A Nanobody on a Helix-Turn-Helix Protein, Round by Round

The target is a DNA-binding helix-turn-helix protein from the Terrabacteria group, and the sequence shown may be only one domain of it. Its binding site poses a mixed chemical problem. Greasy and aromatic side chains sit on its helices among many acidic ones, with a few basic ones close by. A binder has to cover the first kind while giving the charged ones suitable partners. Structures and binding effects here are all inferred by computation; none has been observed in an experiment.

Target sequence: MDDLDRYIAEQMKDPAFREEHERTRLEFALTELLITARMEQDLTQKELAEKSGVRQSNISRIEKGQAVPSLVTLDKIAKALGKEVQVSFV

Starting nanobody sequence: EVQLQASGGGLVQAGGSLRLSCAASGRTNSIGLMAWFRQAPGKEREFVTAIFWSSGSTSYTDSVKGRFTISRDNAKNTVYLEMNSLKPEDTAVYYCATGTYKLGRGPPTPESKNYWGQGTQVTVSS

Predicted starting complex, target first:
């Protein structure tokens, strides 16, 4: 446990900090899923853009966590990867 | 597998300003919180400021509030620390650090290893 771990553990007592931390985890999950699925098919961002009809710049921003895709955009990307979006609450 | 490079330190007179940079490379989508810590000679390393990578939400230790500003440029995978009204007490080696997430079958979880940049020396003369 290093100094950053100690800082985070103390700040997790604050509800506002905890909410930001949890939101960041969700955004990471989306970007990691998209990056992994694209790379498993050996596609560049440009190739995925061509297949999905989504601009390459938008794919790049989404993968970097700089933009949140709409459901329509996410659906286009998933279909280009041969996948379907499934949503559930757990 | 994130690498951090801190830079921008130097020697400055009290009341002066410096801008530090922390450039991230590797699996940067996995970065959650980016933070600056500092260690003065003979002292323990202490928290200075942090920013959430995606939201831009910030926090500061009390002694730097109003003088230091943390910001980010996610397109360049870089965090900046603008240090104004510098005091001799700010003299330290400044380190940037980050934690990352991993995705398994459940919700994302923090990785146990954190990533630290090499320090950059800030010296404030009186």
């Amino acid at each position: 446990m290093d100094d950053l771990d100690r800082y985070i553990a103390e700040q997790m007592k604050d509800p506002a900090f905890r909410e930001e931390h949890e939101r960041t985890r969700l955004e990471f999950a989306l970007t990691e899923l998209l990056i992994t699925a694209r790379m498993e098919q050996d596609l560049t961002q440009k190739e995925l853009a061509e297949k999905s009809g989504v601009r390459q710049s938008n794919i790049s921003r989404i993968e970097k966590g700089q933009a949140v895709p709409s459901l329509v955009t996410l659906d286009k990307i998933a279909k280009a990867l041969g996948k379907e979006v499934q949503v559930s609450f757990v | 597998e994130v690498q951090l490079q801190a830079s921008g330190g130097g020697l400055v007179q009290a009341g002066g300003s410096l801008r530090l940079s922390c450039a991230a490379s590797g699996r940067t989508n996995s970065i959650g919180l980016m933070a600056w810590f500092r260690q003065a000679p003979g002292k323990e390393r202490e928290f200075v400021t942090a920013i959430f990578w995606s939201s831009g939400s910030t926090s500061y230790t009390d002694s730097v509030k109003g003088r230091f500003t943390i910001s980010r440029d996610n397109a360049k995978n870089t965090v900046y620390l603008e240090m104004n009204s510098l005091k001799p007490e700010d003299t330290a080696v400044y380190y940037c650090a980050t934690g990352t997430y991993k995705l398994g079958r459940g919700p994302p979880t923090p990785e146990s290893k954190n990533y630290w940049g090499q320090g950059t020396q800030v010296t404030v003369s009186s």

Residues are numbered sequentially along each chain, not by an antibody scheme. In the starting model, the nanobody's Arg27 (CDR1) forms a salt bridge with the target's Glu32. Its Phe52 (CDR2) lies against the target's Phe17, Glu20 and His21, and its Tyr101 (CDR3) covers His21, Arg25 and Phe28. At the framework edge, its Arg45 pairs with the target's Asp3. Each round tries mutations on the reference, meaning the best design so far, and they are kept only if predicted binding improves.

Problem: Consider proline in place of Asn29 together with lysine in place of Ser55. Asn29, in CDR1, hydrogen-bonds to the target's Thr31 and Glu32 and rests on Ile35. Ser55, in CDR2, hydrogen-bonds to the target's Glu20. Do the mutations raise, lower or preserve predicted binding?

Solution: They lower it, by a large margin, so the reference stands. Pro29 has only faint contact with the target's Glu32, Glu63 and Lys64, while Lys55 lies against Glu20 and Arg23. A likely factor is that proline's side chain cannot hydrogen-bond, though the lysine's share is unknown.

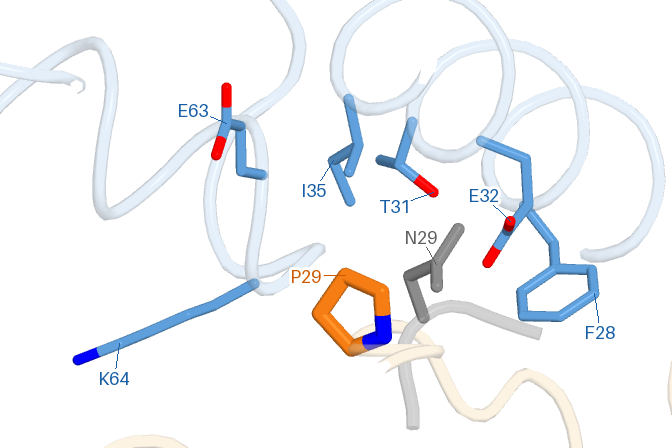
Proline in place of Asn29, near the target's Thr31, Glu32 and Ile35, with the old side chain gray, the new one orange and the target's residues blue. Here and below, any dashes link polar atoms that lie close in one sampled model; only those that persist from model to model count as bonds in the text.

Problem: Does glutamine in place of Ser30, with asparagine in place of Tyr101, improve predicted binding, or is it a liability? Ser30 touches the target's Phe28. Tyr101 hydrogen-bonds to the target's His21 and lies against His21, Arg25 and Phe28.

Solution: It's a serious liability in the prediction. Gln30 still meets Phe28. Asn101 gains a hydrogen bond to the target's Thr24 and keeps touching His21 and Arg25, but loses Phe28. Asparagine is small and polar, so it probably cannot replace the tyrosine's aromatic surface.

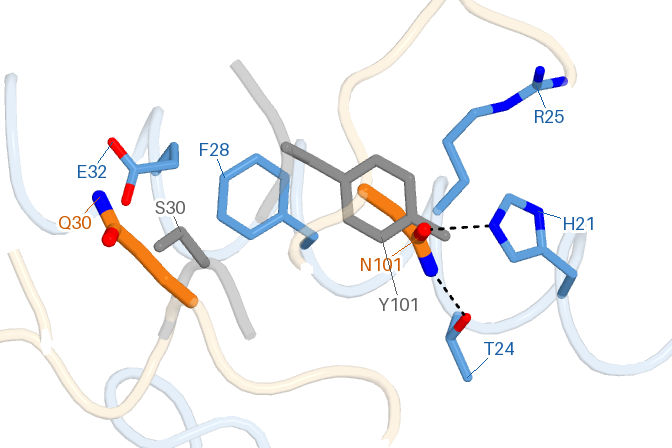
Asparagine in place of Tyr101 and glutamine in place of Ser30, near the target's His21, Thr24, Arg25 and Phe28.

Problem: Where does the variant with serine in place of Asn29, leucine in place of Ser30 and valine in place of Pro107 land relative to the reference? Asn29 and Ser30 make the contacts already described, and Pro107, in CDR3, grazes the target's Arg25.

Solution: Far below it, by prediction. The model does not place any of the three new side chains reliably, so there are no trustworthy contacts to explain the drop.

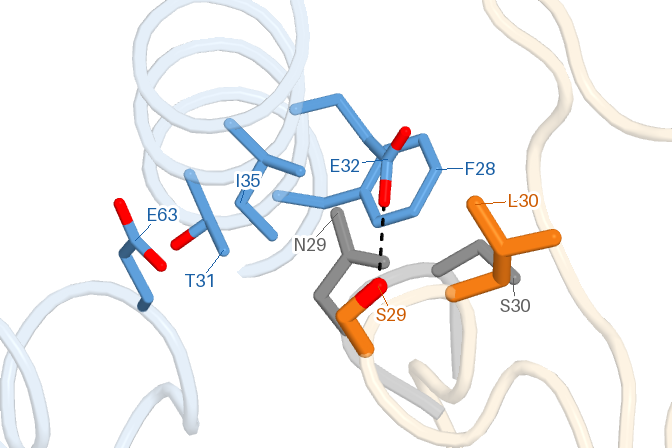
Serine in place of Asn29 and leucine in place of Ser30, near the target's Phe28, Thr31, Glu32 and Ile35.

Problem: Take tyrosine in place of Arg27, isoleucine in place of Ser57 and arginine in place of Ala97. Arg27 holds its salt bridge with the target's Glu32, Ser57 touches Glu20, and Ala97 grazes Leu4. Does this variant hold on to the target more tightly?

Solution: Seemingly not; its predicted grip loosens greatly. Again the new side chains have no dependable placement. Tyrosine lacks arginine's positive charge and cannot rebuild the salt bridge, which may contribute, but the model cannot confirm it.

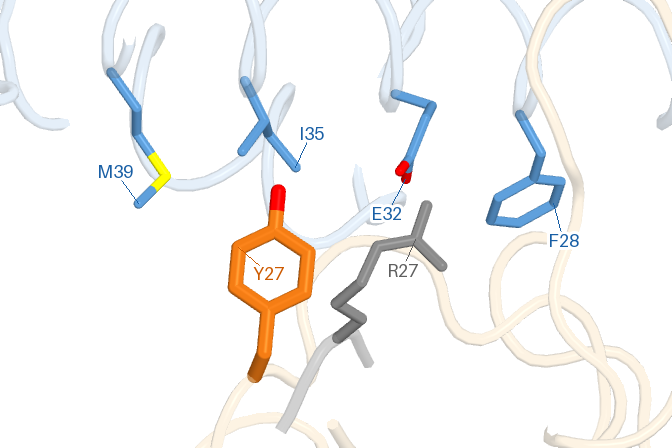
Tyrosine in place of Arg27, near the target's Phe28, Glu32, Ile35 and Met39.

Problem: For tryptophan in place of Phe52 with isoleucine in place of Pro110, what is the direction of any predicted change in binding? Phe52 lies against the target's Phe17, Glu20 and His21, while Pro110, in CDR3, has no lasting contact.

Solution: Upward: binding is predicted to improve, and both mutations enter the reference. Trp52 keeps the phenylalanine's contacts and adds the target's Thr24. Ile110 now reaches Arg25 and Phe28. More nonpolar surface at the interface is a plausible reason, though the two contributions cannot be separated here.

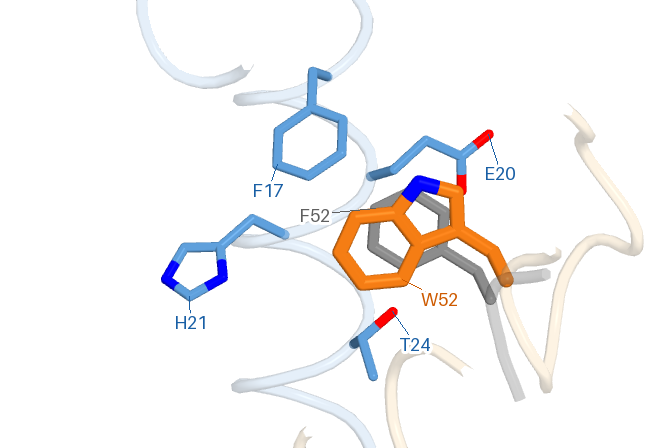
Tryptophan in place of Phe52, near the target's Phe17, Glu20, His21 and Thr24.

Problem: What is the predicted effect, of proline in place of Ala35, aspartate in place of Ser54 and phenylalanine in place of Ser57? Ala35 grazes the target's Leu4, Ser54 hydrogen-bonds to Glu27, and Ser57 now only brushes Glu20.

Solution: Negative, and strongly so. Pro35 rests on the target's Leu4, and Phe57 reaches Ala16 and Glu20, yet these added contacts do not rescue the design. Asp54 sits close to Glu27, and repulsion between two negative charges is a likely part of the problem.

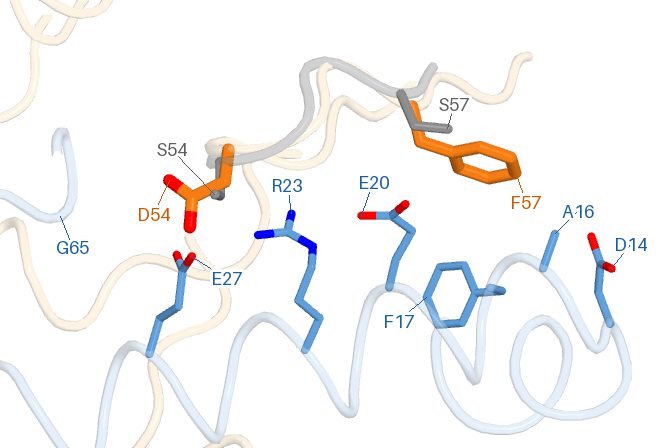
Aspartate in place of Ser54 and phenylalanine in place of Ser57, near the target's Ala16, Glu20 and Glu27.

Problem: Consider isoleucine in place of Leu33, threonine in place of Ser54 and proline in place of Gly99. Leu33 touches the target's Tyr7, Ile8 and Phe17, Ser54 hydrogen-bonds to Glu27, and Gly99, in CDR3, grazes Leu4. Is predicted binding raised, lowered or preserved?

Solution: It is lowered, clearly but less drastically. Ile33 keeps only the target's Phe17, while Thr54 preserves the hydrogen bond to Glu27. Pro99 gains Leu4 and Ile8, but the binder's Tyr101 no longer lies against His21. With gains and losses mixed, the contacts do not single out a cause.

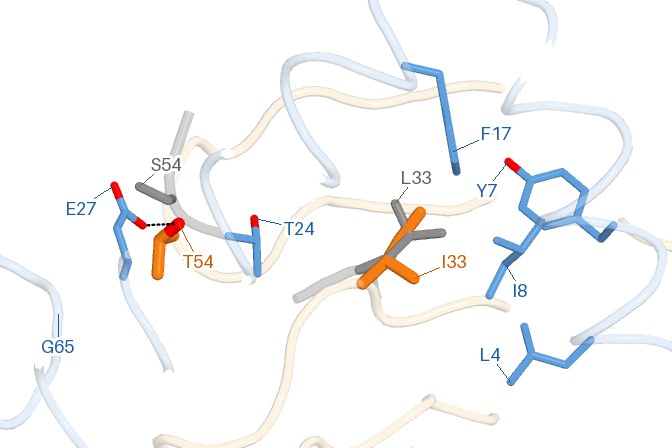
Isoleucine in place of Leu33 and threonine in place of Ser54, near the target's Tyr7, Ile8, Phe17 and Glu27.

Problem: Does tryptophan in place of Gly99, with valine in place of Leu103, improve predicted binding, or is it a liability? Gly99 grazes the target's Leu4, and Leu103, also in CDR3, lies against Phe28 and Glu32.

Solution: It improves predicted binding, and the pair joins the reference. Trp99 covers the target's Leu4, Ile8, Met12 and His21. Val103 keeps Phe28 but gives up Glu32. Glycine has no side chain to bury, so the large aromatic ring is a reasonable explanation for the gain, though valine came with it.

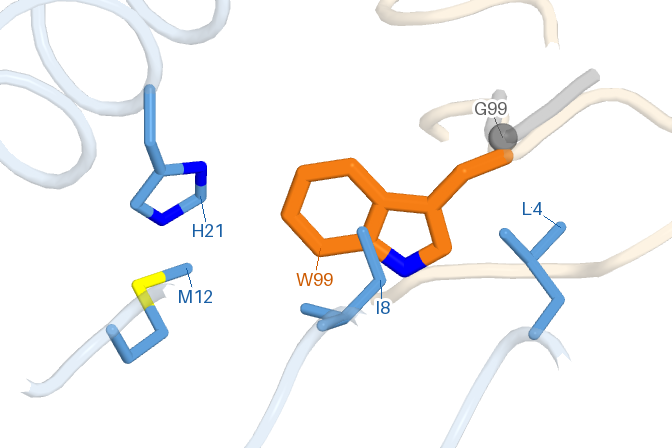
Tryptophan in place of Gly99, near the target's Leu4, Ile8, Met12 and His21.

Problem: Where does the variant with asparagine in place of Ser54 and tyrosine in place of Pro107 land relative to the reference? Ser54 hydrogen-bonds to the target's Glu27, and Pro107 now has no lasting contact.

Solution: About on par, as modelled, so the mutations are not carried forward. Asn54 keeps the hydrogen bond to Glu27, and Tyr107 only brushes the target's Ala29. Exchanging one uncharged polar side chain for another at position 54 fits so small a change.

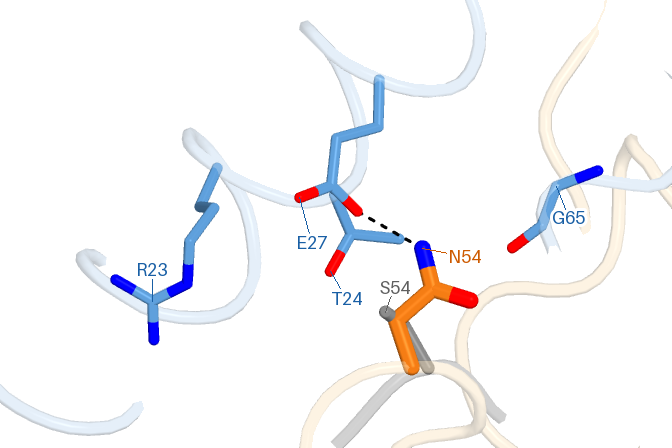
Asparagine in place of Ser54, near the target's Arg23, Thr24, Glu27 and Gly65.

Problem: Phenylalanine in place of Trp52 and glycine in place of Trp99 bring back the starting residues at both positions. Trp52 touches the target's Phe17, Glu20, His21 and Thr24; Trp99 covers Leu4, Ile8, Met12 and His21. Does this variant hold on more tightly?

Solution: Seemingly not; the predicted grip loosens greatly. Phe52 loses the target's Thr24, and Gly99 just grazes Leu4. Lost aromatic surface is the likely reason, although the shares of the two positions stay unknown.

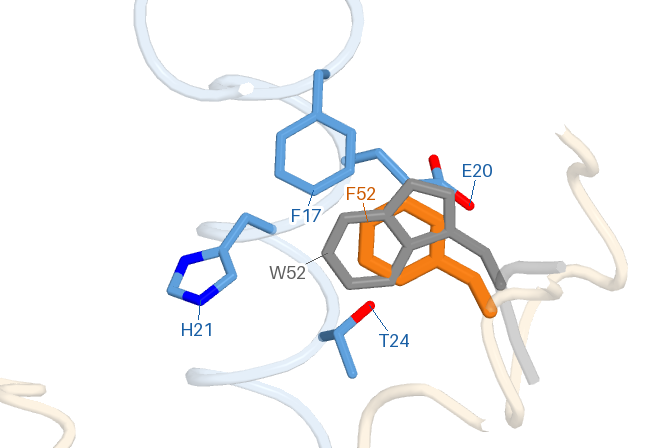
Phenylalanine in place of Trp52, near the target's Phe17, Glu20, His21 and Thr24.

Problem: For asparagine in place of Ser54, glycine in place of Arg105 and threonine in place of Ser112, which way does predicted binding move? Ser54 hydrogen-bonds to the target's Glu27, while Arg105 and Ser112, both in CDR3, make no stable contact.

Solution: Upward: binding is predicted to improve, and all three enter the reference. Asn54 keeps the hydrogen bond to Glu27, and Gly105 and Thr112 still do not engage the target. The contacts therefore leave the gain unexplained, and asparagine at 54 was merely level in its earlier company.

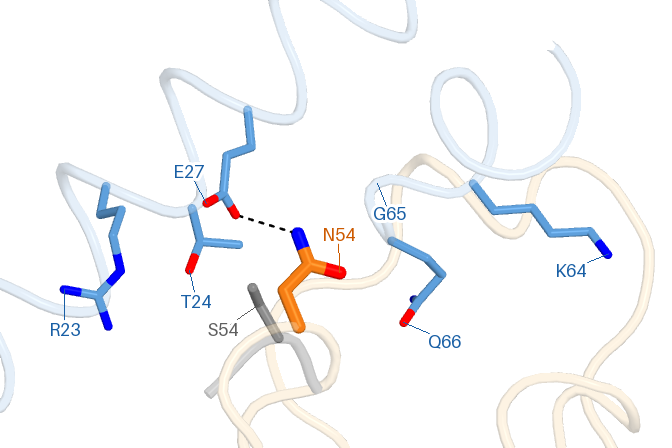
Asparagine in place of Ser54, near the target's Thr24, Glu27, Lys64 and Gly65.

Problem: What is the predicted effect, of methionine in place of Leu33 with asparagine in place of Trp99? In the current reference, Leu33 touches the target's Tyr7, and Trp99 covers Ile8, Met12 and His21.

Solution: Negative. Met33 keeps Tyr7 and adds the target's Ile8 and Phe17, but Asn99 retains only Ile8, and the binder's Tyr101 loses its contacts with His21. A small polar side chain is probably a poor stand-in for tryptophan on this largely nonpolar patch.

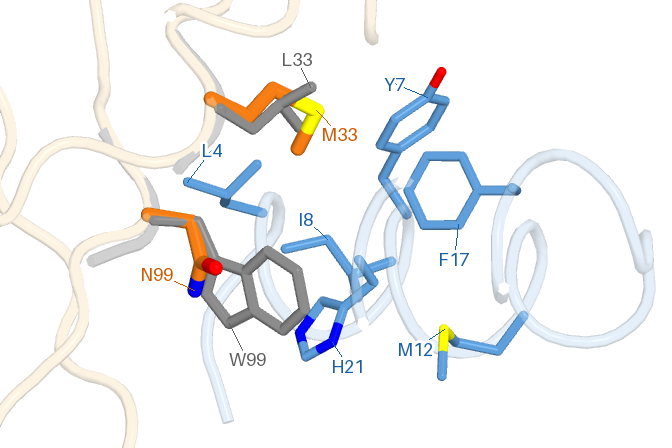
Asparagine in place of Trp99 and methionine in place of Leu33, near the target's Tyr7, Ile8, Met12 and His21.

Problem: Consider phenylalanine in place of Trp52 with arginine in place of Trp99. Trp52 touches the target's Phe17, Glu20, His21 and Thr24, and Trp99 covers Ile8, Met12 and His21. Does predicted binding rise, fall or hold?

Solution: It falls a long way. Phe52 keeps all its predecessor's partners. Arg99 forms a salt bridge with the target's Asp5 and still touches Ile8, but loses Met12 and His21. The new charge pair apparently does not make up for the missing aromatic surface.

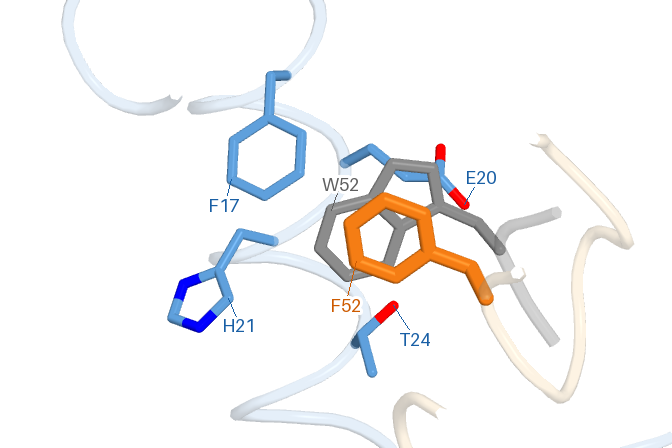
Phenylalanine in place of Trp52, near the target's Phe17, Glu20, His21 and Thr24.

Problem: Does tryptophan in place of Arg27, with leucine in place of Ser55, improve predicted binding, or is it a liability? Arg27 forms the salt bridge with the target's Glu32, and Ser55 hydrogen-bonds to Glu20.

Solution: It's a liability, by a plain margin in the prediction. Trp27 finds no lasting contact, and Leu55 touches Glu20 without a hydrogen bond. Both changes put a mainly nonpolar side chain where a polar one had served an acidic residue, which likely costs binding.

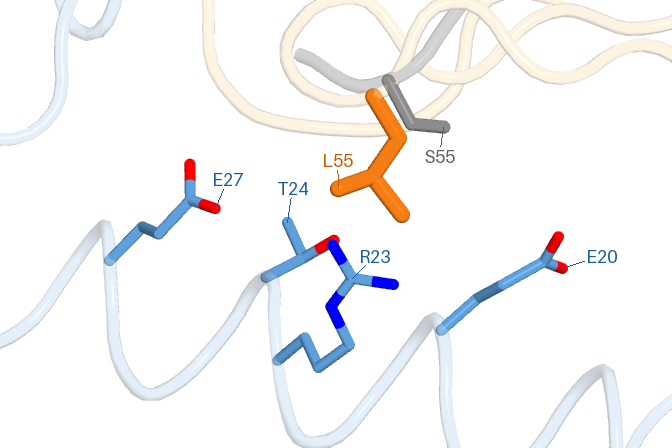
Leucine in place of Ser55, near the target's Glu20, Arg23, Thr24 and Glu27.

Problem: Where does the variant with threonine in place of Ser30, histidine in place of Asn54 and proline in place of Ser55 land relative to the reference? Ser30 touches the target's Phe28, Asn54 hydrogen-bonds to Glu27, and Ser55 hydrogen-bonds to Glu20.

Solution: Below it, in the prediction. Thr30 still meets Phe28. His54 only skims the target's Glu20, Thr24, Glu27 and Val68, and Pro55 touches Glu20. Losing both hydrogen bonds to acidic residues is a likely reason.

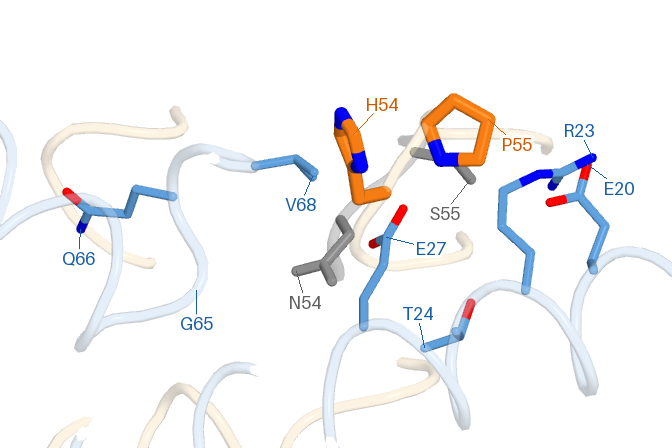
Histidine in place of Asn54 and proline in place of Ser55, near the target's Glu20, Thr24, Glu27 and Val68.

Problem: Does the variant with glycine in place of Arg27 and valine in place of Trp99 hold on to the target more tightly? Arg27 forms the salt bridge with the target's Glu32, and Trp99 covers Ile8, Met12 and His21.

Solution: Seemingly not; its predicted grip loosens greatly, and the reference stands. Gly27 touches nothing, and Val99 meets Leu4 and Ile8 but not Met12 or His21. The binder's Asn29 also loses its contacts with Thr31, Glu32 and Ile35. Lost charge at 27 and lost aromatic surface at 99 both fit the result.

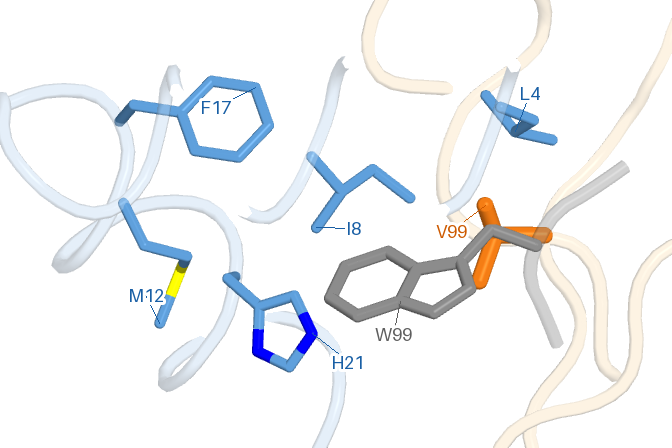
Valine in place of Trp99, near the target's Leu4, Ile8, Met12 and His21.

The best design overall is the reference that came out of the round with Asn54, Gly105 and Thr112. It also carries Trp52, Val103, Trp99 and Ile110, and it is predicted to bind far better than the start.

Final nanobody sequence: EVQLQASGGGLVQAGGSLRLSCAASGRTNSIGLMAWFRQAPGKEREFVTAIWWNSGSTSYTDSVKGRFTISRDNAKNTVYLEMNSLKPEDTAVYYCATWTYKVGGGPPTIETKNYWGQGTQVTVSS

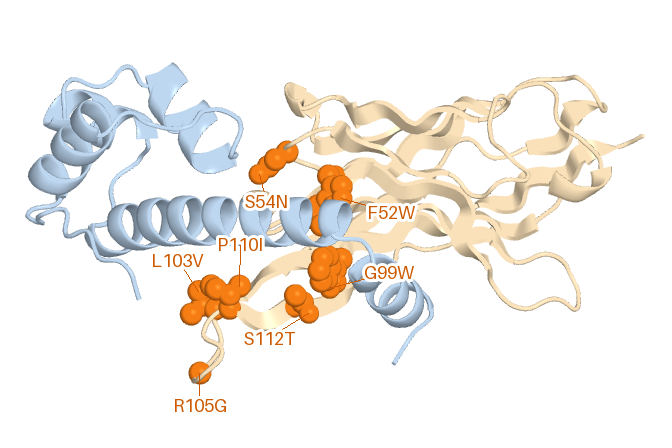
The whole final complex, with the target in pale blue, the binder in pale orange and the side chains that differ from the start as orange spheres.

What does this target want from a binder? The predictions favor large aromatic side chains at binder positions 52 and 99, over the target's Phe17, Ile8, Met12 and His21. At 99, every replacement for tryptophan came in a losing set, whether small, polar, charged or merely greasy. Tyrosine at 101 also looks valuable, though its one replacement came with another change.

Around that core, the target's acidic residues call for polar partners. The predictions favor arginine at 27 for Glu32, asparagine at 29 for Thr31 and Glu32, and serine at 55 for Glu20. At 54, serine and asparagine both keep the hydrogen bond to Glu27; threonine does too, but only in a losing set. Leucine at 33 outlasted isoleucine and methionine, for reasons the contacts leave open.

What to avoid, then, is a negative charge near Glu27, loss of the positive charge at 27, and trading the tryptophan at 99 for a salt bridge. Most of these lessons come from mutations made together, so each is best held as a lead to test one position at a time.